# Designing a nanobody against a Flavobacterium integrase SAM-like N-terminal domain-containing protein

Target, the integrase SAM-like N-terminal domain-containing protein from Flavobacterium: MENARTQGIQRNKLLRYRAVLETYLFYKTDDIPFTVVWRKYVYPKHFISKGTLYNIINTPINKQLKEIDNQISLFD

Starting nanobody, numbered sequentially along the chain: QVQLVESGGGLVQAGGSLRLSCAASGFTSDIVGTHWYRQAPGKEREWVAAIPSRTGETHYADSVKGRFTISRDNAKNTVYLQMNSLKPEDTAVYYCNVAVMDYDTDDYFYWGQGTQVTVSA

Modelled complex:
Amino acid sequence: MENARTQGIQRNKLLRYRAVLETYLFYKTDDIPFTVVWRKYVYPKHFISKGTLYNIINTPINKQLKEIDNQISLFD
Amino acid sequence: QVQLVESGGGLVQAGGSLRLSCAASGFTSDIVGTHWYRQAPGKEREWVAAIPSRTGETHYADSVKGRFTISRDNAKNTVYLQMNSLKPEDTAVYYCNVAVMDYDTDDYFYWGQGTQVTVSA
């Protein structure tokens, strides 16, 4: 179904973004600015733009994944 | 929300050992990594060691490498800092800090209250 396929595509995107956010949050300490964390740790590992990282850190990724997983469970 | 409780600090003579604990409660499955920091009187807070939750690959500041070991007990939601061969310059308040992938994006980072380590000559 197109809804299930679309939810699967969105879920995979959110999982990739979760991995990016994990990298960012692990290396982002009090004294290291966003741009340094992106340049040194996020970009070499994940190959995403600084703008995309900014959007990722402002997205409630785990909440959105839970919402999708609740919807997917209705088809099991 | 995550709550952190540090313990294990104290007074020890140079060359001695201490084991610090950072026990986490709350949304512990959302913790992405645990860091130890320390702050000596009159100095800036300094990073000491870190362990990611997923991989467990340990990271250390050069000043403590070879003497300190960070480890994690997932069953107890506790991260340890084993401090060996302690020196007077290791004297500080030690803080644990966790990075949390939370539903709220305002605060990703949580701190413990700190535990005092004093190393006498």
């Amino acid at each position: 179904m197109e809804n299930a396929r679309t939810q699967g595509i969105q879920r995979n995107k959110l999982l990739r973004y979760r991995a990016v956010l994990e990298t960012y949050l692990f290396y982002k300490t009090d004294d290291i600015p966003f741009t340094v964390v992106w340049r040194k740790y996020v970009y070499p590992k994940h190959f995403i733009s600084k703008g995309t990282l900014y959007n990722i850190i402002n997205t409630p990724i785990n909440k959105q994944l839970k919402e999708i997983d609740n919807q997917i469970s209705l088809f099991d | 929300q995550v709550q952190l409780v540090e313990s294990g600090g104290g007074l020890v003579q140079a060359g001695g050992s201490l084991r610090l604990s950072c026990a986490a409660s709350g949304f512990t499955s959302d913790i992405v990594g645990t860091h130890w920091y320390r702050q000596a009187p009159g100095k800036e807070r300094e990073w000491v060691a870190a362990i990611p939750s997923r991989t467990g690959e340990t990271h250390y500041a050069d000043s403590v490498k070879g003497r300190f070991t960070i480890s994690r007990d997932n069953a107890k939601n506790t991260v340890y800092l084993q401090m060996n061969s302690l020196k007077p310059e290791d004297t500080a308040v030690y803080y644990c800090n966790v990075a949390v992938m939370d539903y709220d994006t305002d605060d990703y980072f949580y701190w413990g209250q700190g535990t005092q380590v004093t190393v006498s000559a």

All structures and outcomes here come from computation, and none was measured in an experiment.

## Step 1. Y103S/F109L

In the binder's CDR3, Tyr103 rests against the target's Lys66 and Phe109 against its Leu25. What happens when both aromatic side chains give way to smaller ones?

Prediction: Binding is reduced, and the starting design remains the baseline. The variant has no reliable docked position. Lost ring surface is a plausible cause, though either change could be responsible.

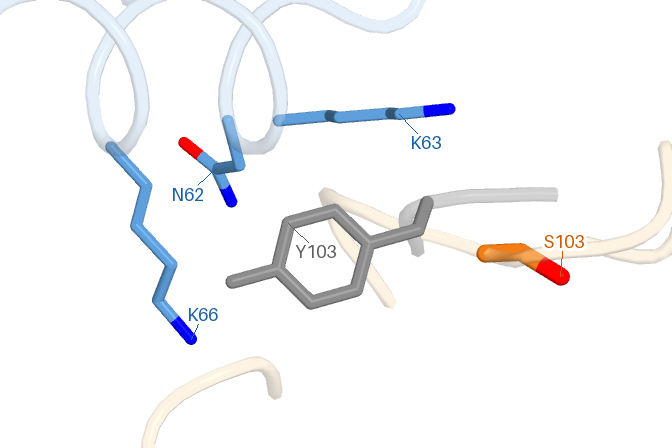
Y103S overlaid on the earlier pose near the target's Asn62, Lys63 and Lys66, with the old side chain gray, the new one orange and target residues blue. In every panel, a dashed line is a polar contact in that particular model; the text follows the consensus of the predictions, so the two can differ.

## Step 2. I51Y

Ile51 in CDR2 only grazes the target's Phe26. How does a tyrosine fare here?

Prediction: Affinity decreases, so Ile51 stays. No dependable pose emerges. This position usually points into the nanobody's own body, where a bulky ring might disturb CDR2.

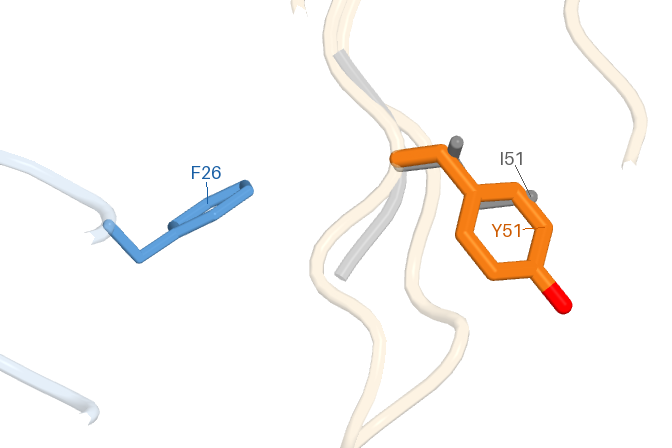
I51Y overlaid on the earlier pose beside the target's Phe26.

## Step 3. H35Y/M101W

His35 in CDR1 lies against the target's Phe26 and hydrogen-bonds to its backbone. Met101 in CDR3 contacts the target's Arg18, Leu21 and Glu22, with a backbone hydrogen bond to Asn62. What do larger rings do at these sites?

Prediction: The pair strongly destabilizes the complex and is dropped. The model cannot place the binder with confidence. Both residues already sit close to the target, so crowding at either is possible.

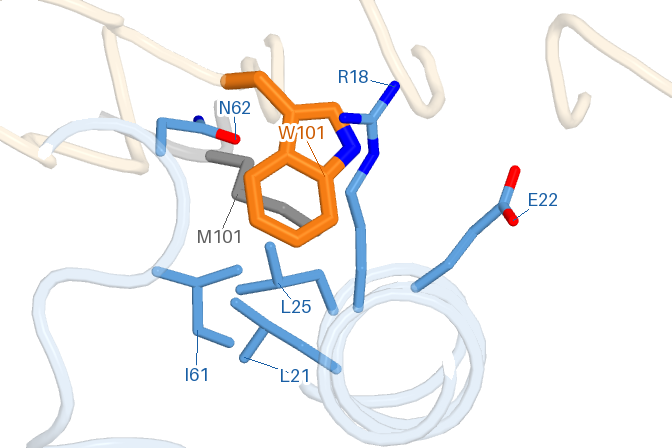
M101W among the target's Arg18, Leu21, Glu22 and Leu25.

## Step 4. V32Q/G33E

In CDR1, Val32 leans on the target's Glu22, and Gly33 just brushes its Phe26. What follows from putting longer, polar side chains at both?

Prediction: Affinity falls sharply, and the baseline stands. There is no trustworthy pose to inspect. Glu33 may lack room, or its charge may be unwelcome near the target's Glu22, but Gln32 could also contribute.

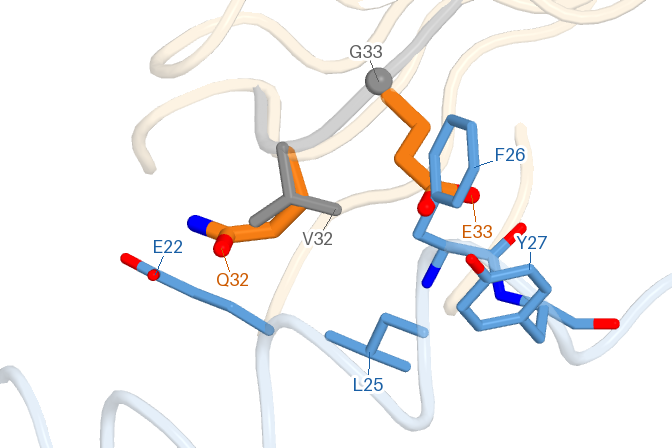
V32Q/G33E overlaid on the earlier pose near the target's Glu22, Leu25 and Phe26.

## Step 5. P52R/A99V

Pro52 in CDR2 touches the target's Phe26, and Ala99 in CDR3 touches its Leu25. How does the complex respond to a long, charged residue at the first and a branched one at the second?

Prediction: Binding is improved, and this becomes the baseline. Arg52 keeps the Phe26 contact, despite lying near the target's positive Lys45, and Val99 stays on Leu25. Elsewhere, the binder's Glu57 gains a hydrogen bond to Tyr27, its Tyr103 meets Arg18, and its Thr105 makes a backbone hydrogen bond to Asn62. Valine may fill the space better while arginine's aliphatic stem covers the ring, but their contributions cannot be separated.

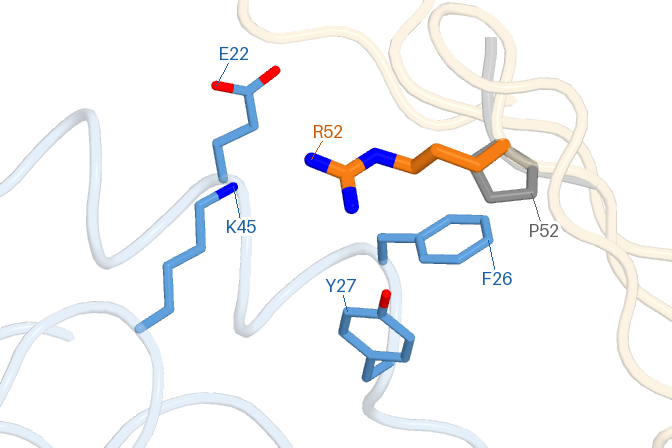
P52R with the target's Glu22, Phe26, Tyr27 and Lys45.

## Step 6. G33V/R52S

The binder's Gly33 has only marginal contact with the target's Phe26, while Arg52 lies against that ring, close to Lys45. What comes of adding bulk at 33 and removing bulk and charge at 52?

Prediction: Affinity decreases, and neither change is kept. Val33 and Ser52 both contact Phe26, and the binder gains contacts through Tyr37, Trp47 and Glu57. However, its His35 loses both packing and hydrogen bonding to Phe26, and Thr105 loses its bond to Asn62. Valine may displace the target from His35, although the serine could matter too.

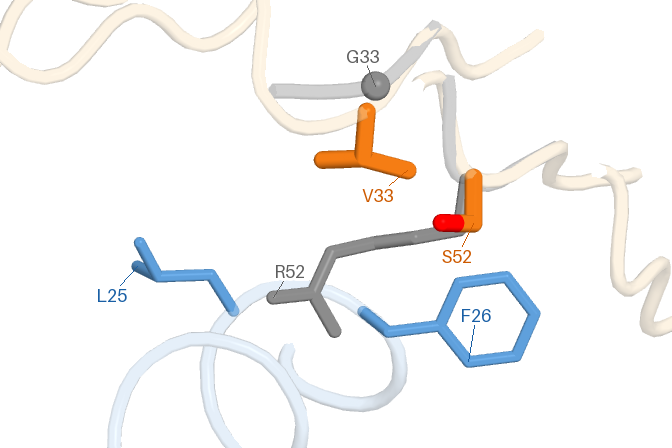
G33V/R52S beside the target's Leu25 and Phe26.

## Step 7. R52F/Y108N

Arg52 sits on the target's Phe26, and Tyr108 in CDR3 covers its Leu21 and Leu25. What if CDR2 gains an aromatic ring while CDR3 gives one up?

Prediction: Binding is greatly reduced, leaving the baseline in place. No convincing pose is found. A small, polar asparagine seems a poor partner for two leucines, but the rigid Phe52 may also fit badly.

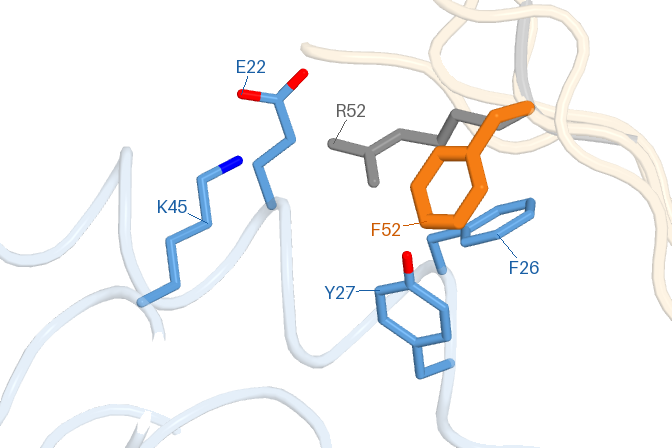
R52F overlaid on the earlier pose near the target's Phe26, Tyr27 and Lys45.

## Step 8. T105V/Y108D

Thr105 in CDR3 makes a backbone hydrogen bond to the target's Asn62, and Tyr108 lies across Leu21 and Leu25. Which way does binding move with a nonpolar residue at 105 and an acid at 108?

Prediction: The changes destabilize the complex and are discarded. The pose shifts, leaving Val105 without a stable contact and Asp108 scarcely reaching Leu25. The binder's Val32 picks up Leu25 and Phe26, but its Asp102 loses a backbone hydrogen bond to Asn62. Charge beside the leucines, or loss of the threonine hydroxyl, could unsettle the loop.

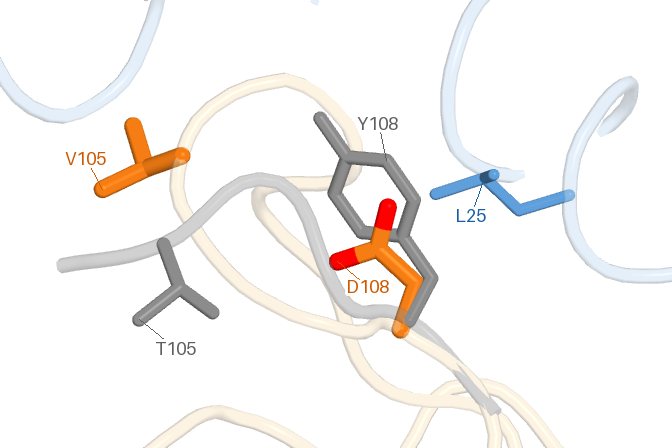
T105V/Y108D with the target's Leu25.

## Step 9. D104K/Y108F

Asp104 in CDR3 has a backbone hydrogen bond to the target's Lys66, and Tyr108 contacts Leu21 and Leu25. What is the effect of reversing the charge at 104 and removing the hydroxyl at 108?

Prediction: Binding is essentially unchanged, and the baseline is retained. Lys104 keeps the backbone bond and Phe108 keeps both leucines. Barring effects that cancel, neither the acid nor the hydroxyl appears essential.

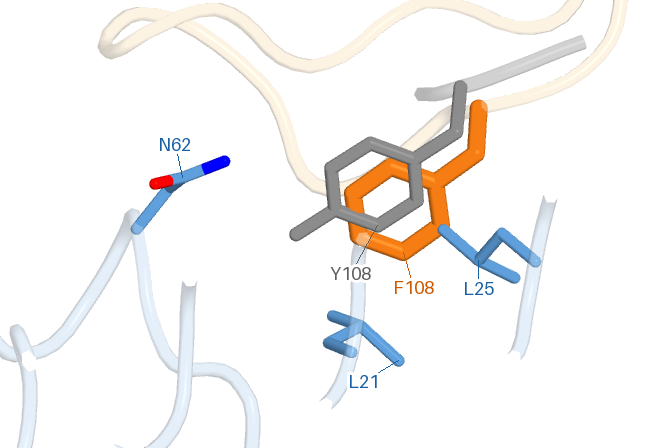
Y108F with the target's Leu21, Leu25 and Asn62.

## Step 10. G33Y

Gly33 in CDR1 sits at the edge of contact with the target's Phe26. What does a tyrosine do here as the only change?

Prediction: Affinity drops steeply, so glycine stays. The binder no longer docks convincingly. Together with the glutamate and valine variants, this suggests that position 33 has little room for a side chain or needs glycine's backbone freedom.

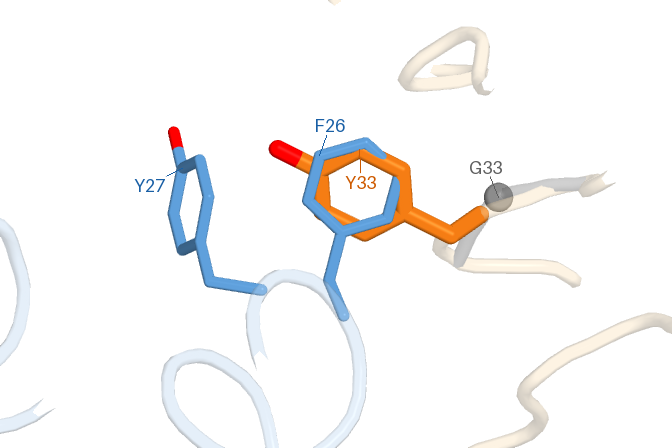
G33Y overlaid on the earlier pose near the target's Phe26 and Tyr27.

## Step 11. Y103W

In the baseline, the binder's Tyr103 rests on the target's Arg18. How does the larger ring system of tryptophan compare?

Prediction: Affinity increases, and Trp103 joins the baseline. It keeps Arg18 and also reaches the target's Leu15 and Leu65. The binder's Asp102 gains a backbone hydrogen bond to Arg18, while His35 stops packing against Phe26. The broad indole probably buries more hydrophobic surface, which also fits the reduced binding predicted for the serine variant in step 1.

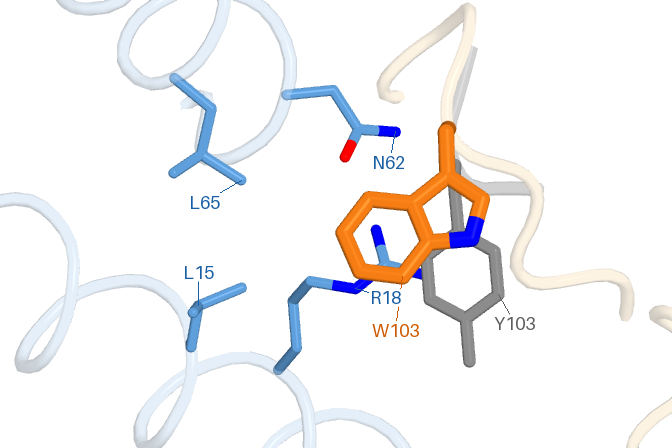
Y103W with the target's Leu15, Arg18, Asn62 and Leu65.

## Step 12. A50P/M101R

Ala50 in CDR2 contacts the target's Phe26. Met101 now lies among the target's Arg18, Leu21, Glu22 and Leu25, with a backbone hydrogen bond to Arg18. What happens with proline at the first site and arginine at the second?

Prediction: The complex is strongly destabilized, and both changes are set aside. No credible pose results. Proline may distort its strand, and arginine would bring positive charge among leucines and next to Arg18. Either might be enough.

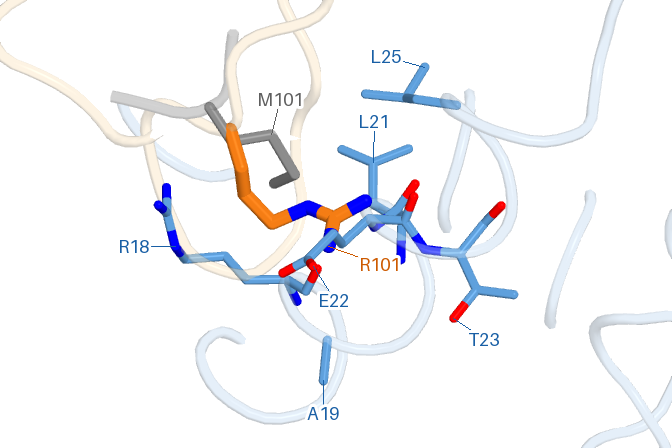
M101R overlaid on the earlier pose among the target's Arg18, Leu21, Glu22 and Leu25.

## Step 13. Y108L

The binder's Tyr108 spans the target's Leu21 and Leu25. How does leucine, hydrophobic but not aromatic, perform there?

Prediction: Binding is greatly reduced, and Tyr108 remains. Leu108 hardly meets Leu25 and misses Leu21. The binder's Val32 gains contact with Phe26, but Met101 and Asp102 lose their backbone bonds to Arg18, as does Asp104 to Lys66. Since phenylalanine was tolerated, a ring seems needed both to cover the leucines and to brace CDR3.

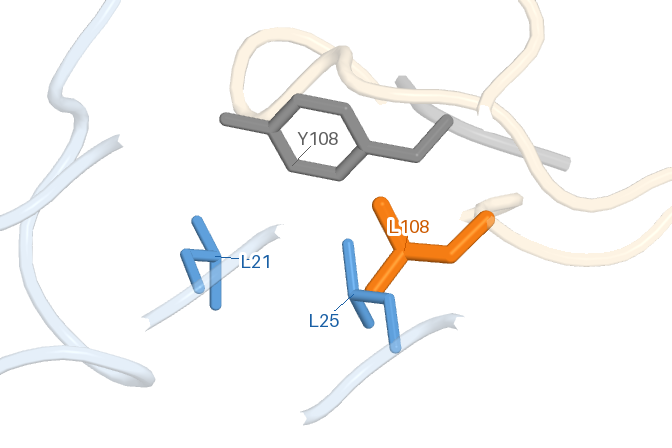
Y108L with the target's Leu21 and Leu25.

## Step 14. M101L/F109Y

Met101 touches the target's Arg18, Leu21, Glu22 and Leu25 and has a backbone bond to Arg18, while Phe109 rests on Leu25. What do two conservative changes in CDR3 bring?

Prediction: They stabilize the complex and are carried into the baseline. Tyr109 stays on Leu25, whereas Leu101 keeps only the packing against Arg18 and Glu22. The contacts do not explain the gain, and neither change can be credited alone.

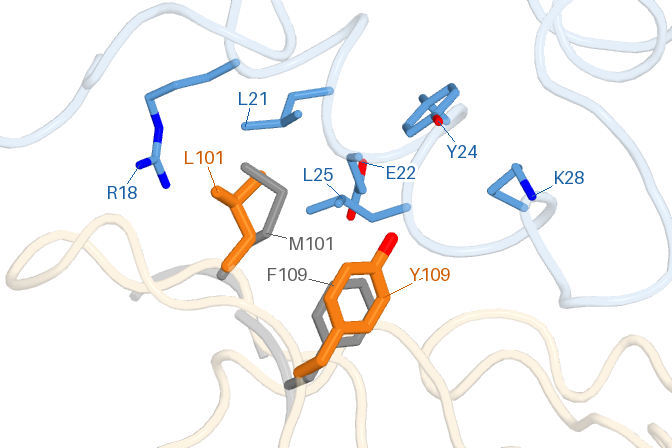
M101L/F109Y with the target's Arg18, Leu21, Glu22 and Leu25.

## Step 15. R54Y/D104S

Arg54 in CDR2 forms a salt bridge with the target's Glu22, and Asp104 has its backbone bond to Lys66. What if both charged residues become neutral?

Prediction: Affinity decreases sharply, and the pair is dropped. Tyr54 only skims Glu22, and Ser104 has no lasting contact. The binder's Leu101 gains contact with Leu21 and a backbone bond to Arg18, while Asp102 loses its own bond to Arg18. The broken salt bridge is the likelier cause, since position 104 accepted lysine, but serine may also loosen the loop.

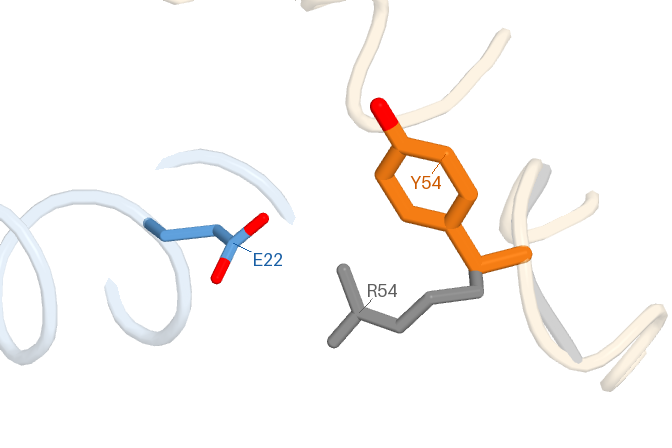
R54Y beside the target's Glu22.

## Step 16. T105N

The binder's Thr105 makes a backbone hydrogen bond to the target's Asn62. How does another small polar residue fare in its place?

Prediction: Binding is much reduced, so threonine stays. Asn105 preserves the bond, and the binder's Leu101 even gains contact with Leu21, so the contacts leave the loss unexplained. With the valine variant also predicted to be weaker, threonine's combination of branching and a hydroxyl may help shape the loop.

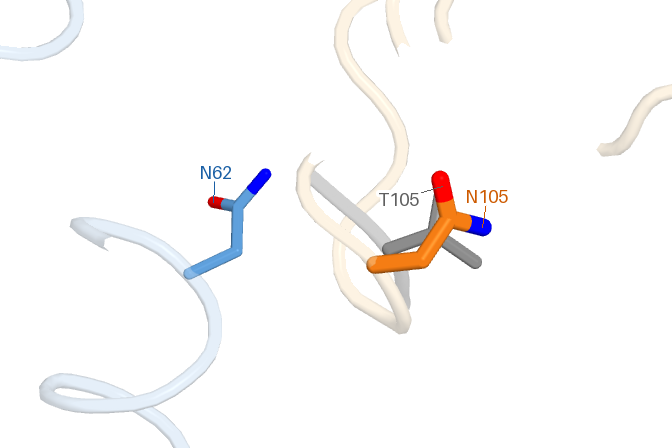
T105N beside the target's Asn62.

## Step 17. D106Q/Y109E

Asp106 in CDR3 nestles against the target's Pro60 and Asn62 and hydrogen-bonds to the backbone of Ile61, Asn62 and Lys63. Tyr109 lies on the target's Leu25. What results from removing an acid at 106 and adding one at 109?

Prediction: Affinity falls steeply, and the baseline holds. Gln106 merely brushes the target's Thr59, and Glu109 has no persistent contact. The binder's Asp102 and Asp104 lose their backbone bonds, and Trp103 leaves Leu15. New contacts, including a salt bridge from the binder's Asp30 to the target's Arg18, do not compensate. Aspartate probably caps the start of a target helix, a role that suits a short acid better than glutamine, though the lost ring may also count.

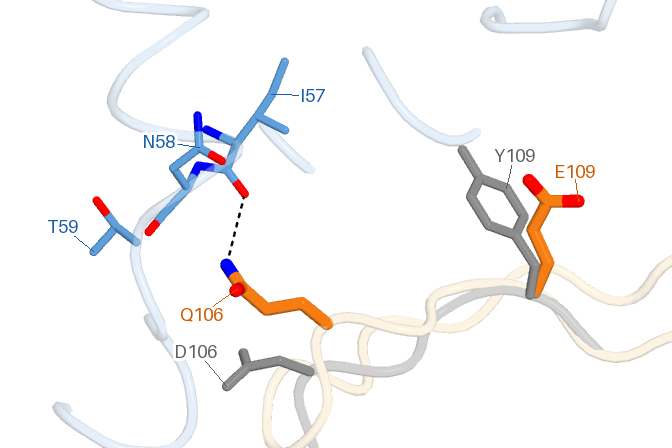
D106Q/Y109E with the target's Ile57, Asn58 and Thr59.

## The resulting design

The best design is the baseline from step 14, carrying P52R/A99V/M101L/Y103W/F109Y. Its interface is modelled with confidence, and its predicted binding is far better than that of the starting design.

Final sequence: QVQLVESGGGLVQAGGSLRLSCAASGFTSDIVGTHWYRQAPGKEREWVAAIRSRTGETHYADSVKGRFTISRDNAKNTVYLQMNSLKPEDTAVYYCNVVVLDWDTDDYYYWGQGTQVTVSA

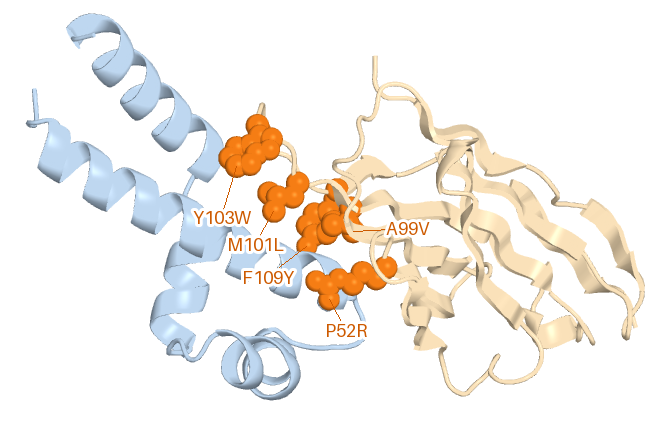
The whole final complex, with the target pale blue, the binder pale orange and the side chains that differ from the start as orange spheres.

## What this target wants from a binder

The predictions favor hydrophobic cover for the target helix bearing Leu15, Leu21 and Leu25. On the binder, that means tryptophan at 103, reaching Leu15, Arg18 and Leu65, and tyrosine or phenylalanine at 108, across Leu21 and Leu25. Val99 and a ring at 109 also meet Leu25, while a medium-sized nonpolar residue suits 101. The target's Phe26 is surrounded by the binder's Ala50, Arg52 and His59, with His35 bonding to its backbone.

The favored designs also keep their polar anchors. The binder's Arg54 pairs with the target's Glu22, and its framework Arg45 with the target's Asp30. Asp106 holds the target backbone from Ile61 to Lys63, with Thr105 alongside at Asn62. Several of these preferences rest on paired changes or on contacts alone, so they are less certain than those at 33, 103, 105 and 108.

The predictions argue against adding a side chain at Gly33, putting a bulky ring at 51, replacing Thr105, or removing the ring at 108. More tentatively, they disfavor very large or charged residues at 101, non-aromatic residues at 109, and giving up Arg54 or Asp106.